# Design review: an antibody Fv against a P27 family phage terminase small subunit

## The starting interface

The starting design was an antibody Fv lying across a mostly helical face of a P27 family phage terminase small subunit.

Target sequence: MEEYTQKNIRDLENQLLSKIDHFSERKYDAVQYEKVHRYIYLVKLMYELKEQLKETGLIITVHNGQQRFQKANPLINEINRTSSQLLAIEKSFNFTVENSPVKRENVMDGSDLT

Starting design: VH: EVQLVESGGGLVQPGRSLRLSCAASGFDFSRSYFNWVRQAPGKGLEWVSGIGPSEGYTSYADSVQGRFTISRDNGKNSLYLQMNSLRAEDTALYFCAKGDDFSADFDELTVWGQGTMVTVSS VL: QSELTQPRSVSGSPGQSVTISCTGSSSNNLVGQFVHWYQQHPGKAPKLLISGFRSRASGVPDRFSGSKSGNTASLTISGLQAEDEADYYCQSYDLNLFRVVFGTGTDVTVL

Predicted complex (target, then binder):
């Protein structure tokens, strides 16, 4: 379930690294590498959570003995939490024209990985 | 073939130092994340230290912070663990381990060495 | 050291199913994180079984399955076989401190 999805995630990583000038300072490089790698980790997590939600639906049935209850799928909370973490990292990237060697290429966010 | 081979283990007295090596082959060493993981006899796995593609991405377990130093030499495809002020509780089989060659898989340990034994005893 | 909590041991007869739980702590919560699973036979290095929530590593039989719900991950071995007798570890990663975190380990015995 994954060859073209893995390629898309790899391409996103390469685009982000291209936008972040990650040479010169070792401490500085570690922060930039960590931001990209943490972001990509959360993108992968978001993809998997959304796939599981498609398989199980927005509302699930929970059995309590002979009783049945409907409730919101708990994956919705995990997806919302992951989305908030992605947004926080996105806001911490310093994307300006002077700091981005990649001209007019697509900047992908986590919501584009469906 | 992807391989990791540890060496440098042995018997040492408490308070002494030892340097472990991990020779790597079959992949792009310079892009890889590496970890040292140890296992005391009859005990579970304990993560010791990790290093990313750059030296600024290093981390240590609290139990070894300030005593152990992880390093890498990309020219020799080698990972090192300098262990100073050794204690009896550092006695363990020490593994080096890495994730897949993709940087996004830094959090899993796909490839393991066979381990090198460190015994700290008076 | 911060650890993920696993039962010390589980056992089952051949052909039965066993499930190993892995529960996060206050310092290593599993919500919003991948969890990986390893198998270790005596005298050998650990081997990756499950990557992320439920992806089997290459060569791992279908009887191994993984799942995660909130702060708890589970490994299920269905159709238990003698060669499944081993130690099993879950593992997460602390993105803030850049640390690998192992579970306490579970000894699986085949009766």
């Amino acid at each position: 379930m994954e060859e073209y999805t893995q390629k898309n995630i790899r391409d996103l990583e390469n685009q982000l690294l291209s936008k972040i000038d990650h040479f010169s300072e070792r401490k500085y490089d570690a922060v930039q590498y960590e931001k990209v790698h943490r972001y990509i980790y959360l993108v992968k997590l978001m993809y998997e959570l959304k796939e599981q939600l498609k398989e199980t639906g927005l509302i699930i049935t929970v059995h309590n003995g002979q009783q049945r209850f409907q409730k919101a799928n708990p994956l919705i909370n995990e997806i919302n939490r992951t989305s908030s973490q992605l947004l926080a990292i996105e806001k911490s990237f310093n994307f300006t024209v002077e700091n981005s060697p990649v001209k007019r290429e697509n900047v992908m966010d986590g919501s584009d990985l469906t | 073939e992807v391989q990791l081979v540890e060496s440098g283990g042995g018997l040492v007295q408490p308070g002494r130092s030892l340097r472990l090596s991990c020779a790597a082959s079959g992949f792009d060493f310079s892009r890889s994340y590496f970890n040292w993981v140890r296992q005391a006899p009859g005990k579970g796995l304990e993560w010791v230290s990790g290093i990313g593609p750059s030296e600024g991405y290093t981390s240590y377990a609290d139990s070894v912070q300030g005593r152990f130093t992880i390093s890498r030499d990309n020219g020799k495809n080698s990972l090192y663990l300098q262990m100073n002020s050794l204690r009896a509780e550092d006695t363990a089989l020490y593994f080096c381990a890495k994730g897949d060659d993709f940087s996004a898989d830094f959090d899993e340990l796909t490839v393991w060495g066979q381990g090198t034994m460190v015994t700290v005893s008076s | 050291q911060s650890e993920l909590t696993q039962p010390r041991s589980v056992s089952g007869s051949p052909g039965q199913s066993v499930t190993i739980s892995c529960t996060g702590s206050s310092s290593n919560n599993l919500v919003g994180q991948f969890v990986h699973w390893y198998q270790q036979h005596p005298g050998k290095a650990p081997k990756l079984l499950i990557s992320g929530f439920r992806s089997r590593a290459s060569g791992v039989p279908d009887r191994f399955s993984g799942s995660k719900s909130g702060n708890t991950a589970s490994l299920t071995i269905s159709g238990l076989q003698a060669e499944d007798e081993a130690d099993y570890y879950c593992q997460s990663y602390d993105l803030n401190l850049f640390r690998v975190v192992f579970g306490t380990g579970t000894d699986v015995t085949v009766l």

All structures were computer models, and all effects on binding were predicted from them rather than measured. Numbering is sequential along each chain. Binder residues are marked VH or VL; unmarked residues are the target's.

VH Phe106, VL Phe34 and VL Leu95 gathered around Tyr41, while VH Tyr33 hydrogen-bonded to His37. Further along, VL Phe53 covered Leu45 and Leu49, and VL Arg54 formed salt bridges with Glu48 and Glu55.

## The VH loops and the Tyr41 patch

Variant 1 changed VH serine 54 to glycine and VH aspartate 100 to tryptophan. The serine had grazed Ala30, and the aspartate had no stable contact. The predicted outcome was a gain of affinity. The pose shifted, with VH Trp100 against His37 and Ile40 and VH Gly54 brushing Tyr28, while VH Asp105 lost its salt bridge to Lys44. Added nonpolar contact may have helped, though neither mutation was tested alone. Both entered the parent sequence, the best design so far.

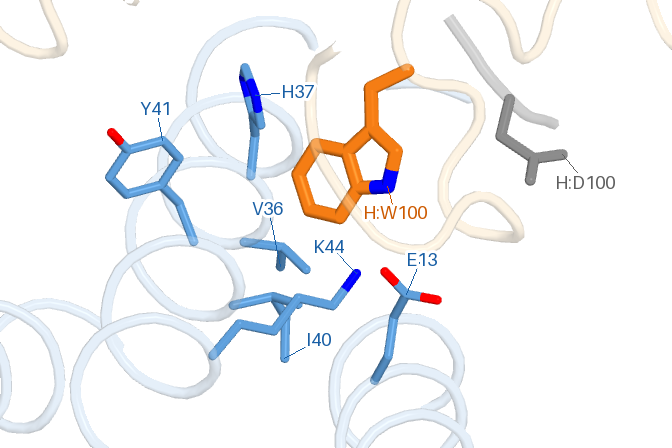
VH aspartate 100 to tryptophan near His37 and Ile40, with the old binder overlaid on the new pose (old side chain gray, new orange, target residues blue). Each close-up shows one of several predicted models, with close polar atoms joined by dashes; the discussion ignores those that don't recur across predictions.

Variant 2 changed VL glycine 32 to aspartate and VL leucine 95 to tryptophan. The glycine had a backbone hydrogen bond with Glu78; the leucine touched Arg38, Tyr41 and Leu42. Together, the mutations improved predicted binding. VL Asp32 formed a salt bridge with Arg81, despite lying near the like-charged Glu78, and VL Trp95 covered His37, Arg38 and Tyr41. The charge pair, the broader ring or both could explain the gain, and both were kept.

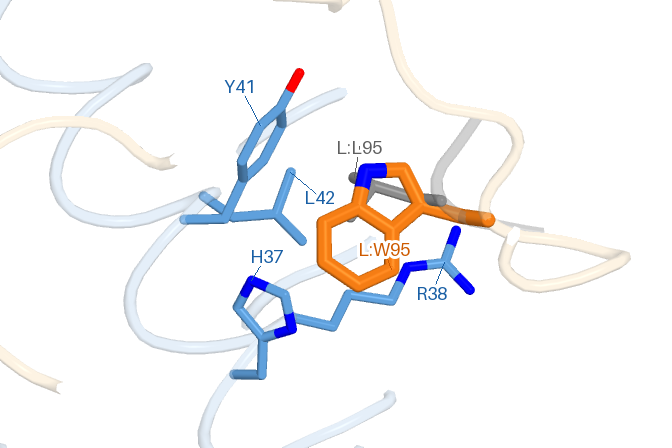
VL leucine 95 to tryptophan beside His37, Arg38, Tyr41 and Leu42.

Variant 3 changed VL phenylalanine 34 to leucine, replacing a ring that touched Tyr41, Lys44, Leu45 and Glu48. With leucine installed, the Fv was predicted to be a superior binder. VL Leu34 retained all those partners but Glu48. VL Ser51 gained a hydrogen bond to Lys44, and VL Phe53 and VL Arg54 gained backbone hydrogen bonds with Glu48. The smaller side chain probably let the neighboring loop settle closer. It joined the parent sequence.

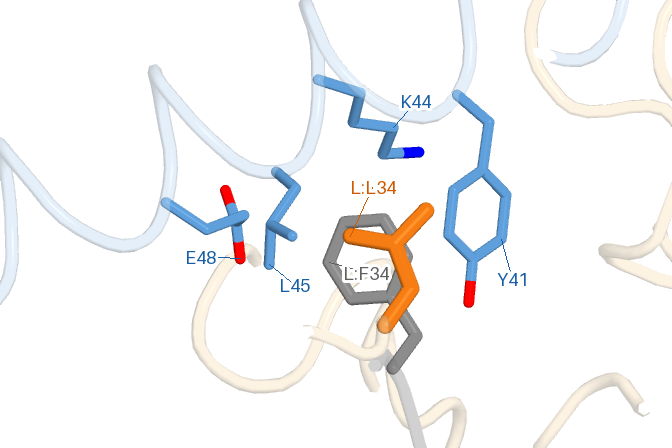
VL phenylalanine 34 to leucine among Tyr41, Lys44, Leu45 and Glu48.

## CDR-L2 and the VH side

Variant 4 changed VH phenylalanine 106 to aspartate and VL phenylalanine 53 to asparagine. The first ring had rested on His37 and Tyr41, the second on Leu45, Glu48, Leu49 and Gln52. Versus the parent sequence, predicted binding was far weaker. No reliable pose emerged, but stripping hydrophobic cover from both patches was a plausible cause. Neither mutation was kept.

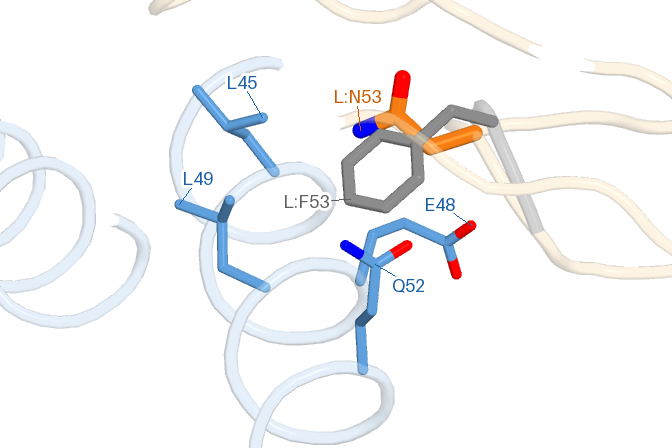
VL phenylalanine 53 to asparagine, overlaid on the earlier pose near Leu45, Glu48, Leu49 and Gln52.

Variant 5 changed VH proline 53 to leucine, where the proline had skimmed the target's Tyr33. This form was predicted to perform on a par with the parent sequence. Leucine met that tyrosine more fully, apparently too peripheral a contact to matter, and proline stayed.

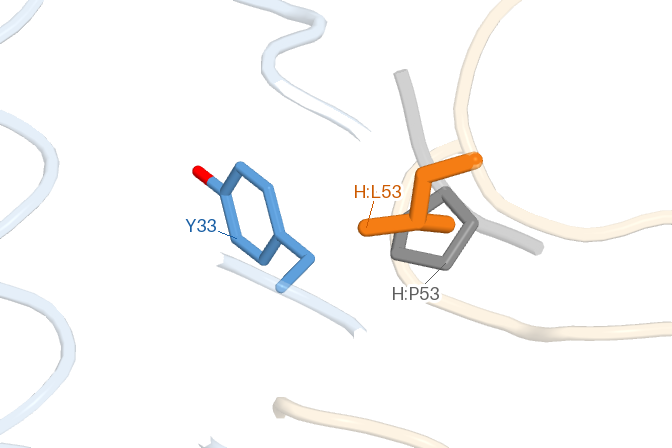
VH proline 53 to leucine beside the target's Tyr33.

Variant 6 changed VH tryptophan 100 to aspartate and VL phenylalanine 53 to leucine. By now the tryptophan had no persistent contact, while the phenylalanine still spanned Leu45 to Gln52. Predicted recognition was poorer than in the parent sequence. VH Asp100 also lacked a partner, and VL Leu53 reached only Glu48 and Leu49. The reduced coverage was a likely cause, though not isolated. Both mutations were dropped.

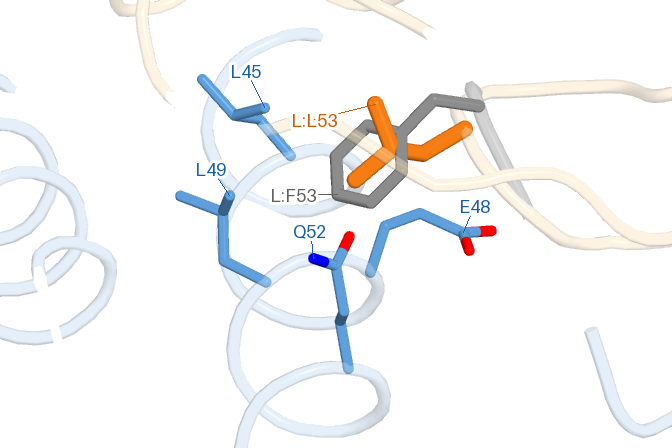
VL phenylalanine 53 to leucine beside Leu45, Glu48, Leu49 and Gln52.

## The central helix and its flanks

Variant 7 changed VL leucine 34 to methionine and VL tryptophan 95 to isoleucine. The leucine had touched Tyr41, Lys44 and Leu45, and the tryptophan His37, Arg38 and Tyr41. The prediction was a large loss of affinity. Both replacements kept those partners, so their own contacts explained little. However, VL Gln33 lost its hydrogen bond to Tyr41 and backbone bonds with Glu48 disappeared, suggesting a disturbed fit. The parent sequence stood.

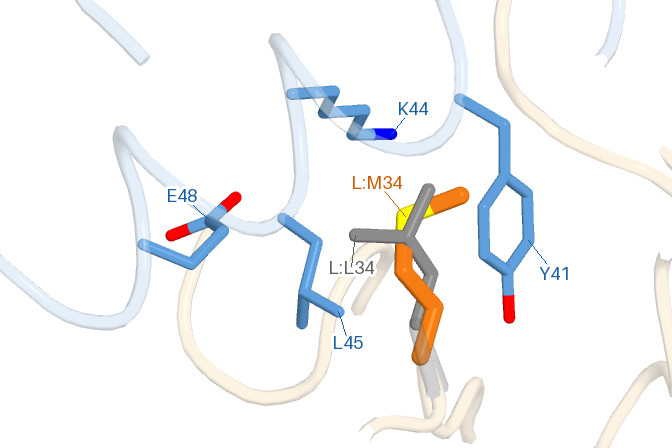
VL leucine 34 to methionine among Tyr41, Lys44, Leu45 and Glu48.

Variant 8 changed VL arginine 54 to glycine and VL tryptophan 95 to leucine. The arginine had lain along Glu48, Glu51 and Gln52 and paired with Glu55; the tryptophan covered His37, Arg38 and Tyr41. Introduced together, they severely impaired predicted binding and were discarded. The complex could not be modelled with confidence. Losing a positive charge against an acidic patch may have compounded the loss of the ring.

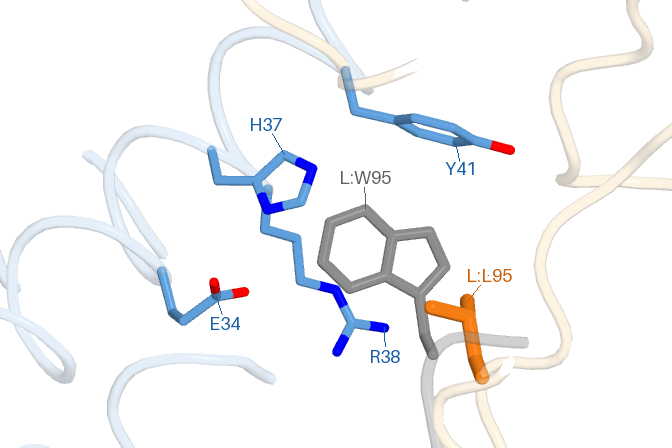
VL tryptophan 95 to leucine, overlaid on the earlier pose near Glu34, His37, Arg38 and Tyr41.

Variant 9 changed VH phenylalanine 102 to tyrosine and VL leucine 34 to tyrosine. The phenylalanine had lightly touched Glu13, Asn14 and Leu17; the leucine sat among Tyr41, Lys44 and Leu45. With both installed, the Fv was expected to be a far inferior binder. VH Tyr102 rested on Glu13 and Leu17, but VL Tyr34 touched only Tyr41 and lost the backbone hydrogen bond there. Its ring was probably too bulky for the site. Neither mutation was retained.

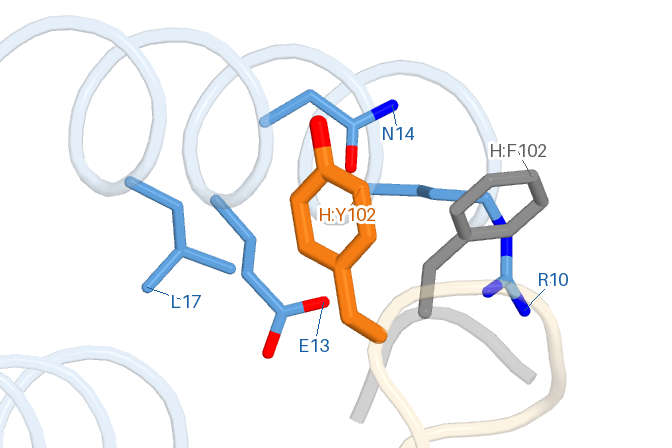
VH phenylalanine 102 to tyrosine near Arg10, Glu13, Asn14 and Leu17.

Variant 10 changed VL valine 31 to glycine and VL leucine 34 to phenylalanine. The valine had brushed Glu78 and Arg81, and the leucine occupied its site by Tyr41. Against the parent sequence, computed binding was weaker. VL Gly31 grazed Leu49 and Glu78. VL Phe34 reached Glu48 again, but the hydrogen bonds from VL Ser51 and VL Phe53 vanished. This mirrored variant 3, implicating the ring, and the pair was rejected.

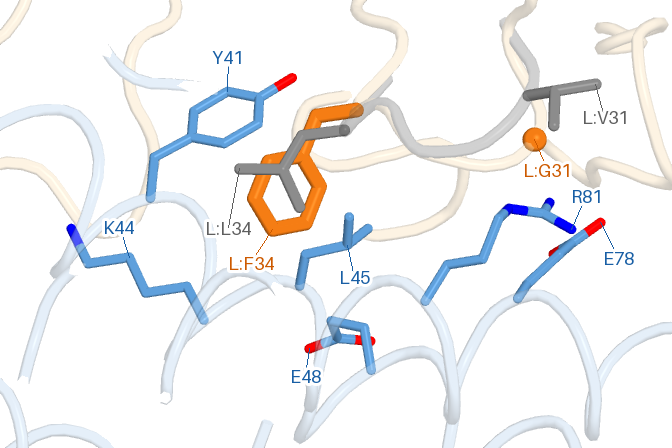
VL leucine 34 to phenylalanine and VL valine 31 to glycine, with Tyr41, Lys44, Leu45, Glu78 and Arg81.

Variant 11 changed VH tyrosine 33 to valine and VL serine 55 to lysine. The tyrosine had hydrogen-bonded to Glu34 and leaned on His37; the serine bonded to Glu48. This form was predicted to perform far worse than the parent sequence. VH Val33 made no lasting contact, and VL Lys55 only skimmed Gln6 and Glu48. Polar contacts gained elsewhere apparently could not replace the lost hydrogen bonds. Both mutations were set aside.

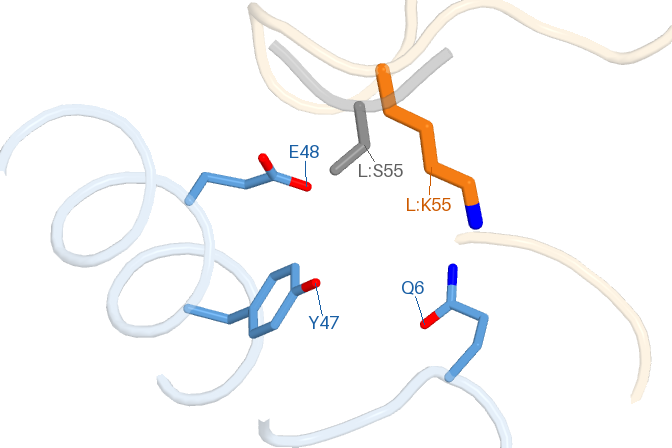
VL serine 55 to lysine near Gln6, Tyr47 and Glu48.

Variant 12 changed VH tyrosine 33 to arginine and VL tryptophan 95 to tyrosine. Both old rings had touched His37. Modelled recognition was poorer than in the parent sequence, which stood. VH Arg33 formed a salt bridge with Glu34, and VL Tyr95 kept the tryptophan's partners while bonding to the backbone of His37 and Arg38. Beyond a lost backbone bond between VL Phe53 and Glu48, the contacts did not explain the decline.

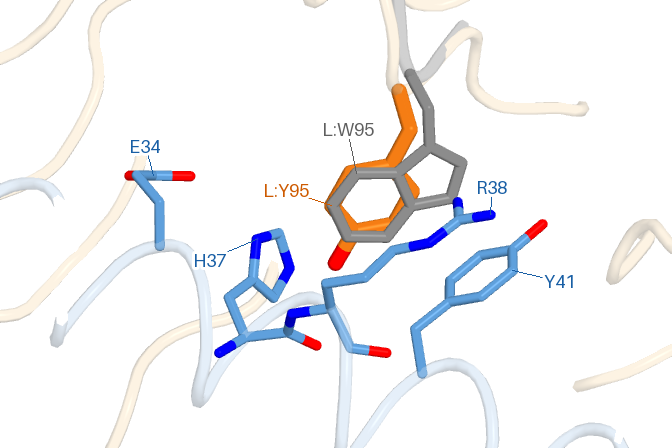
VL tryptophan 95 to tyrosine beside Glu34, His37, Arg38 and Tyr41.

## Around Glu34 and Lys44

Variant 13 changed VH tyrosine 57 to histidine, replacing a ring that lay against Glu34. The predicted outcome was essentially no change in affinity. Histidine gave up that contact, suggesting it contributed little. Tyrosine stayed.

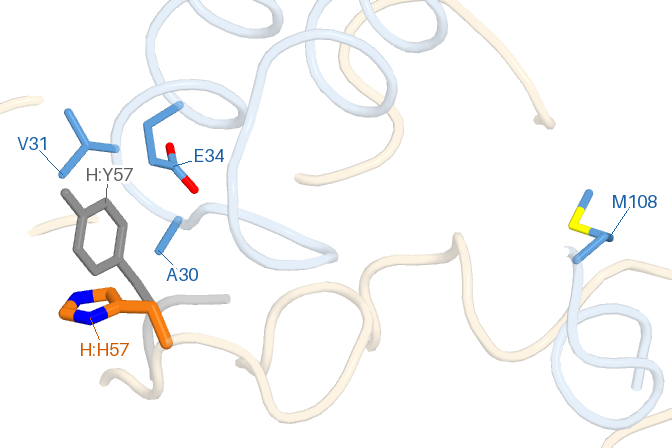
VH tyrosine 57 to histidine near Ala30, Val31 and Glu34.

Variant 14 changed VL serine 51 to aspartate, at a framework position hydrogen-bonded to Lys44. The mutation had no appreciable effect on predicted binding and was not adopted. Aspartate formed a salt bridge with Lys44, perhaps offset by the cost of removing water from the charges.

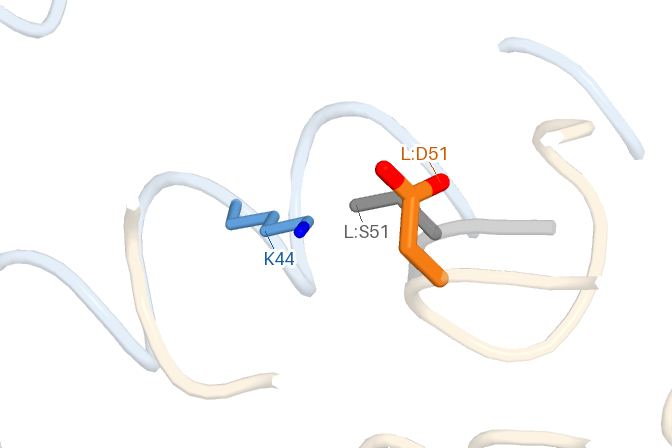
VL serine 51 to aspartate beside Lys44.

Variant 15 changed VL leucine 34 to arginine, where the leucine had touched Tyr41, Lys44 and Leu45. With arginine installed, the Fv was predicted to be a far inferior binder. No dependable pose was obtained, but a long, positive side chain probably fitted poorly beside Lys44 and Leu45. Leucine stayed.

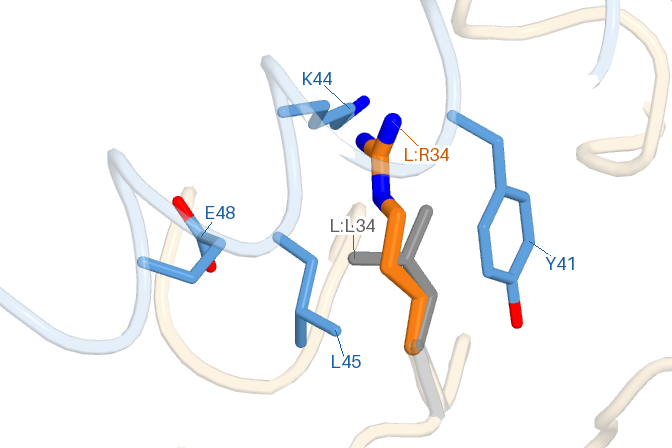
VL leucine 34 to arginine, overlaid on the earlier pose near Tyr41, Lys44, Leu45 and Glu48.

## The whole interface

The best design was variant 3, carrying VH Gly54, VH Trp100, VL Asp32, VL Leu34 and VL Trp95. It was predicted to bind far better than the start, with moderate confidence in its modelled interface.

Final design: VH: EVQLVESGGGLVQPGRSLRLSCAASGFDFSRSYFNWVRQAPGKGLEWVSGIGPGEGYTSYADSVQGRFTISRDNGKNSLYLQMNSLRAEDTALYFCAKGWDFSADFDELTVWGQGTMVTVSS VL: QSELTQPRSVSGSPGQSVTISCTGSSSNNLVDQLVHWYQQHPGKAPKLLISGFRSRASGVPDRFSGSKSGNTASLTISGLQAEDEADYYCQSYDWNLFRVVFGTGTDVTVL

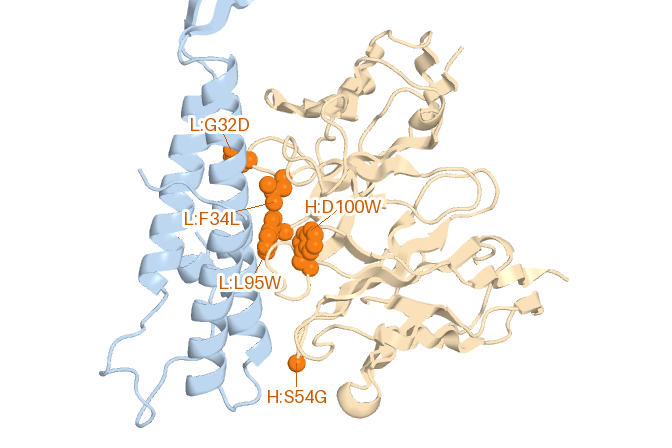
The final complex, with the target pale blue, the binder pale orange and side chains that differ from the start as orange spheres.

The predictions favored close hydrophobic packing along the helix from His37 to Leu49. The clearest preference was for compact leucine at VL 34, where phenylalanine and arginine each did worse in single-mutation comparisons. Paired mutations, which were less conclusive, supported aromatic rings at VH Tyr33, VH Phe106, VL Phe53 and VL Trp95. They also supported polar partners around that core: VL Arg54 for Glu55, VL Ser55 for Glu48 and VL Asp32 for Arg81.

VH 53, VH 57 and VL 51 tolerated the mutations tried, and an added salt bridge did not guarantee a predicted gain. The models argued against bulk or positive charge at VL 34, shrinking the core aromatics, and disturbing the CDR-L2 backbone hydrogen bonds with Glu48.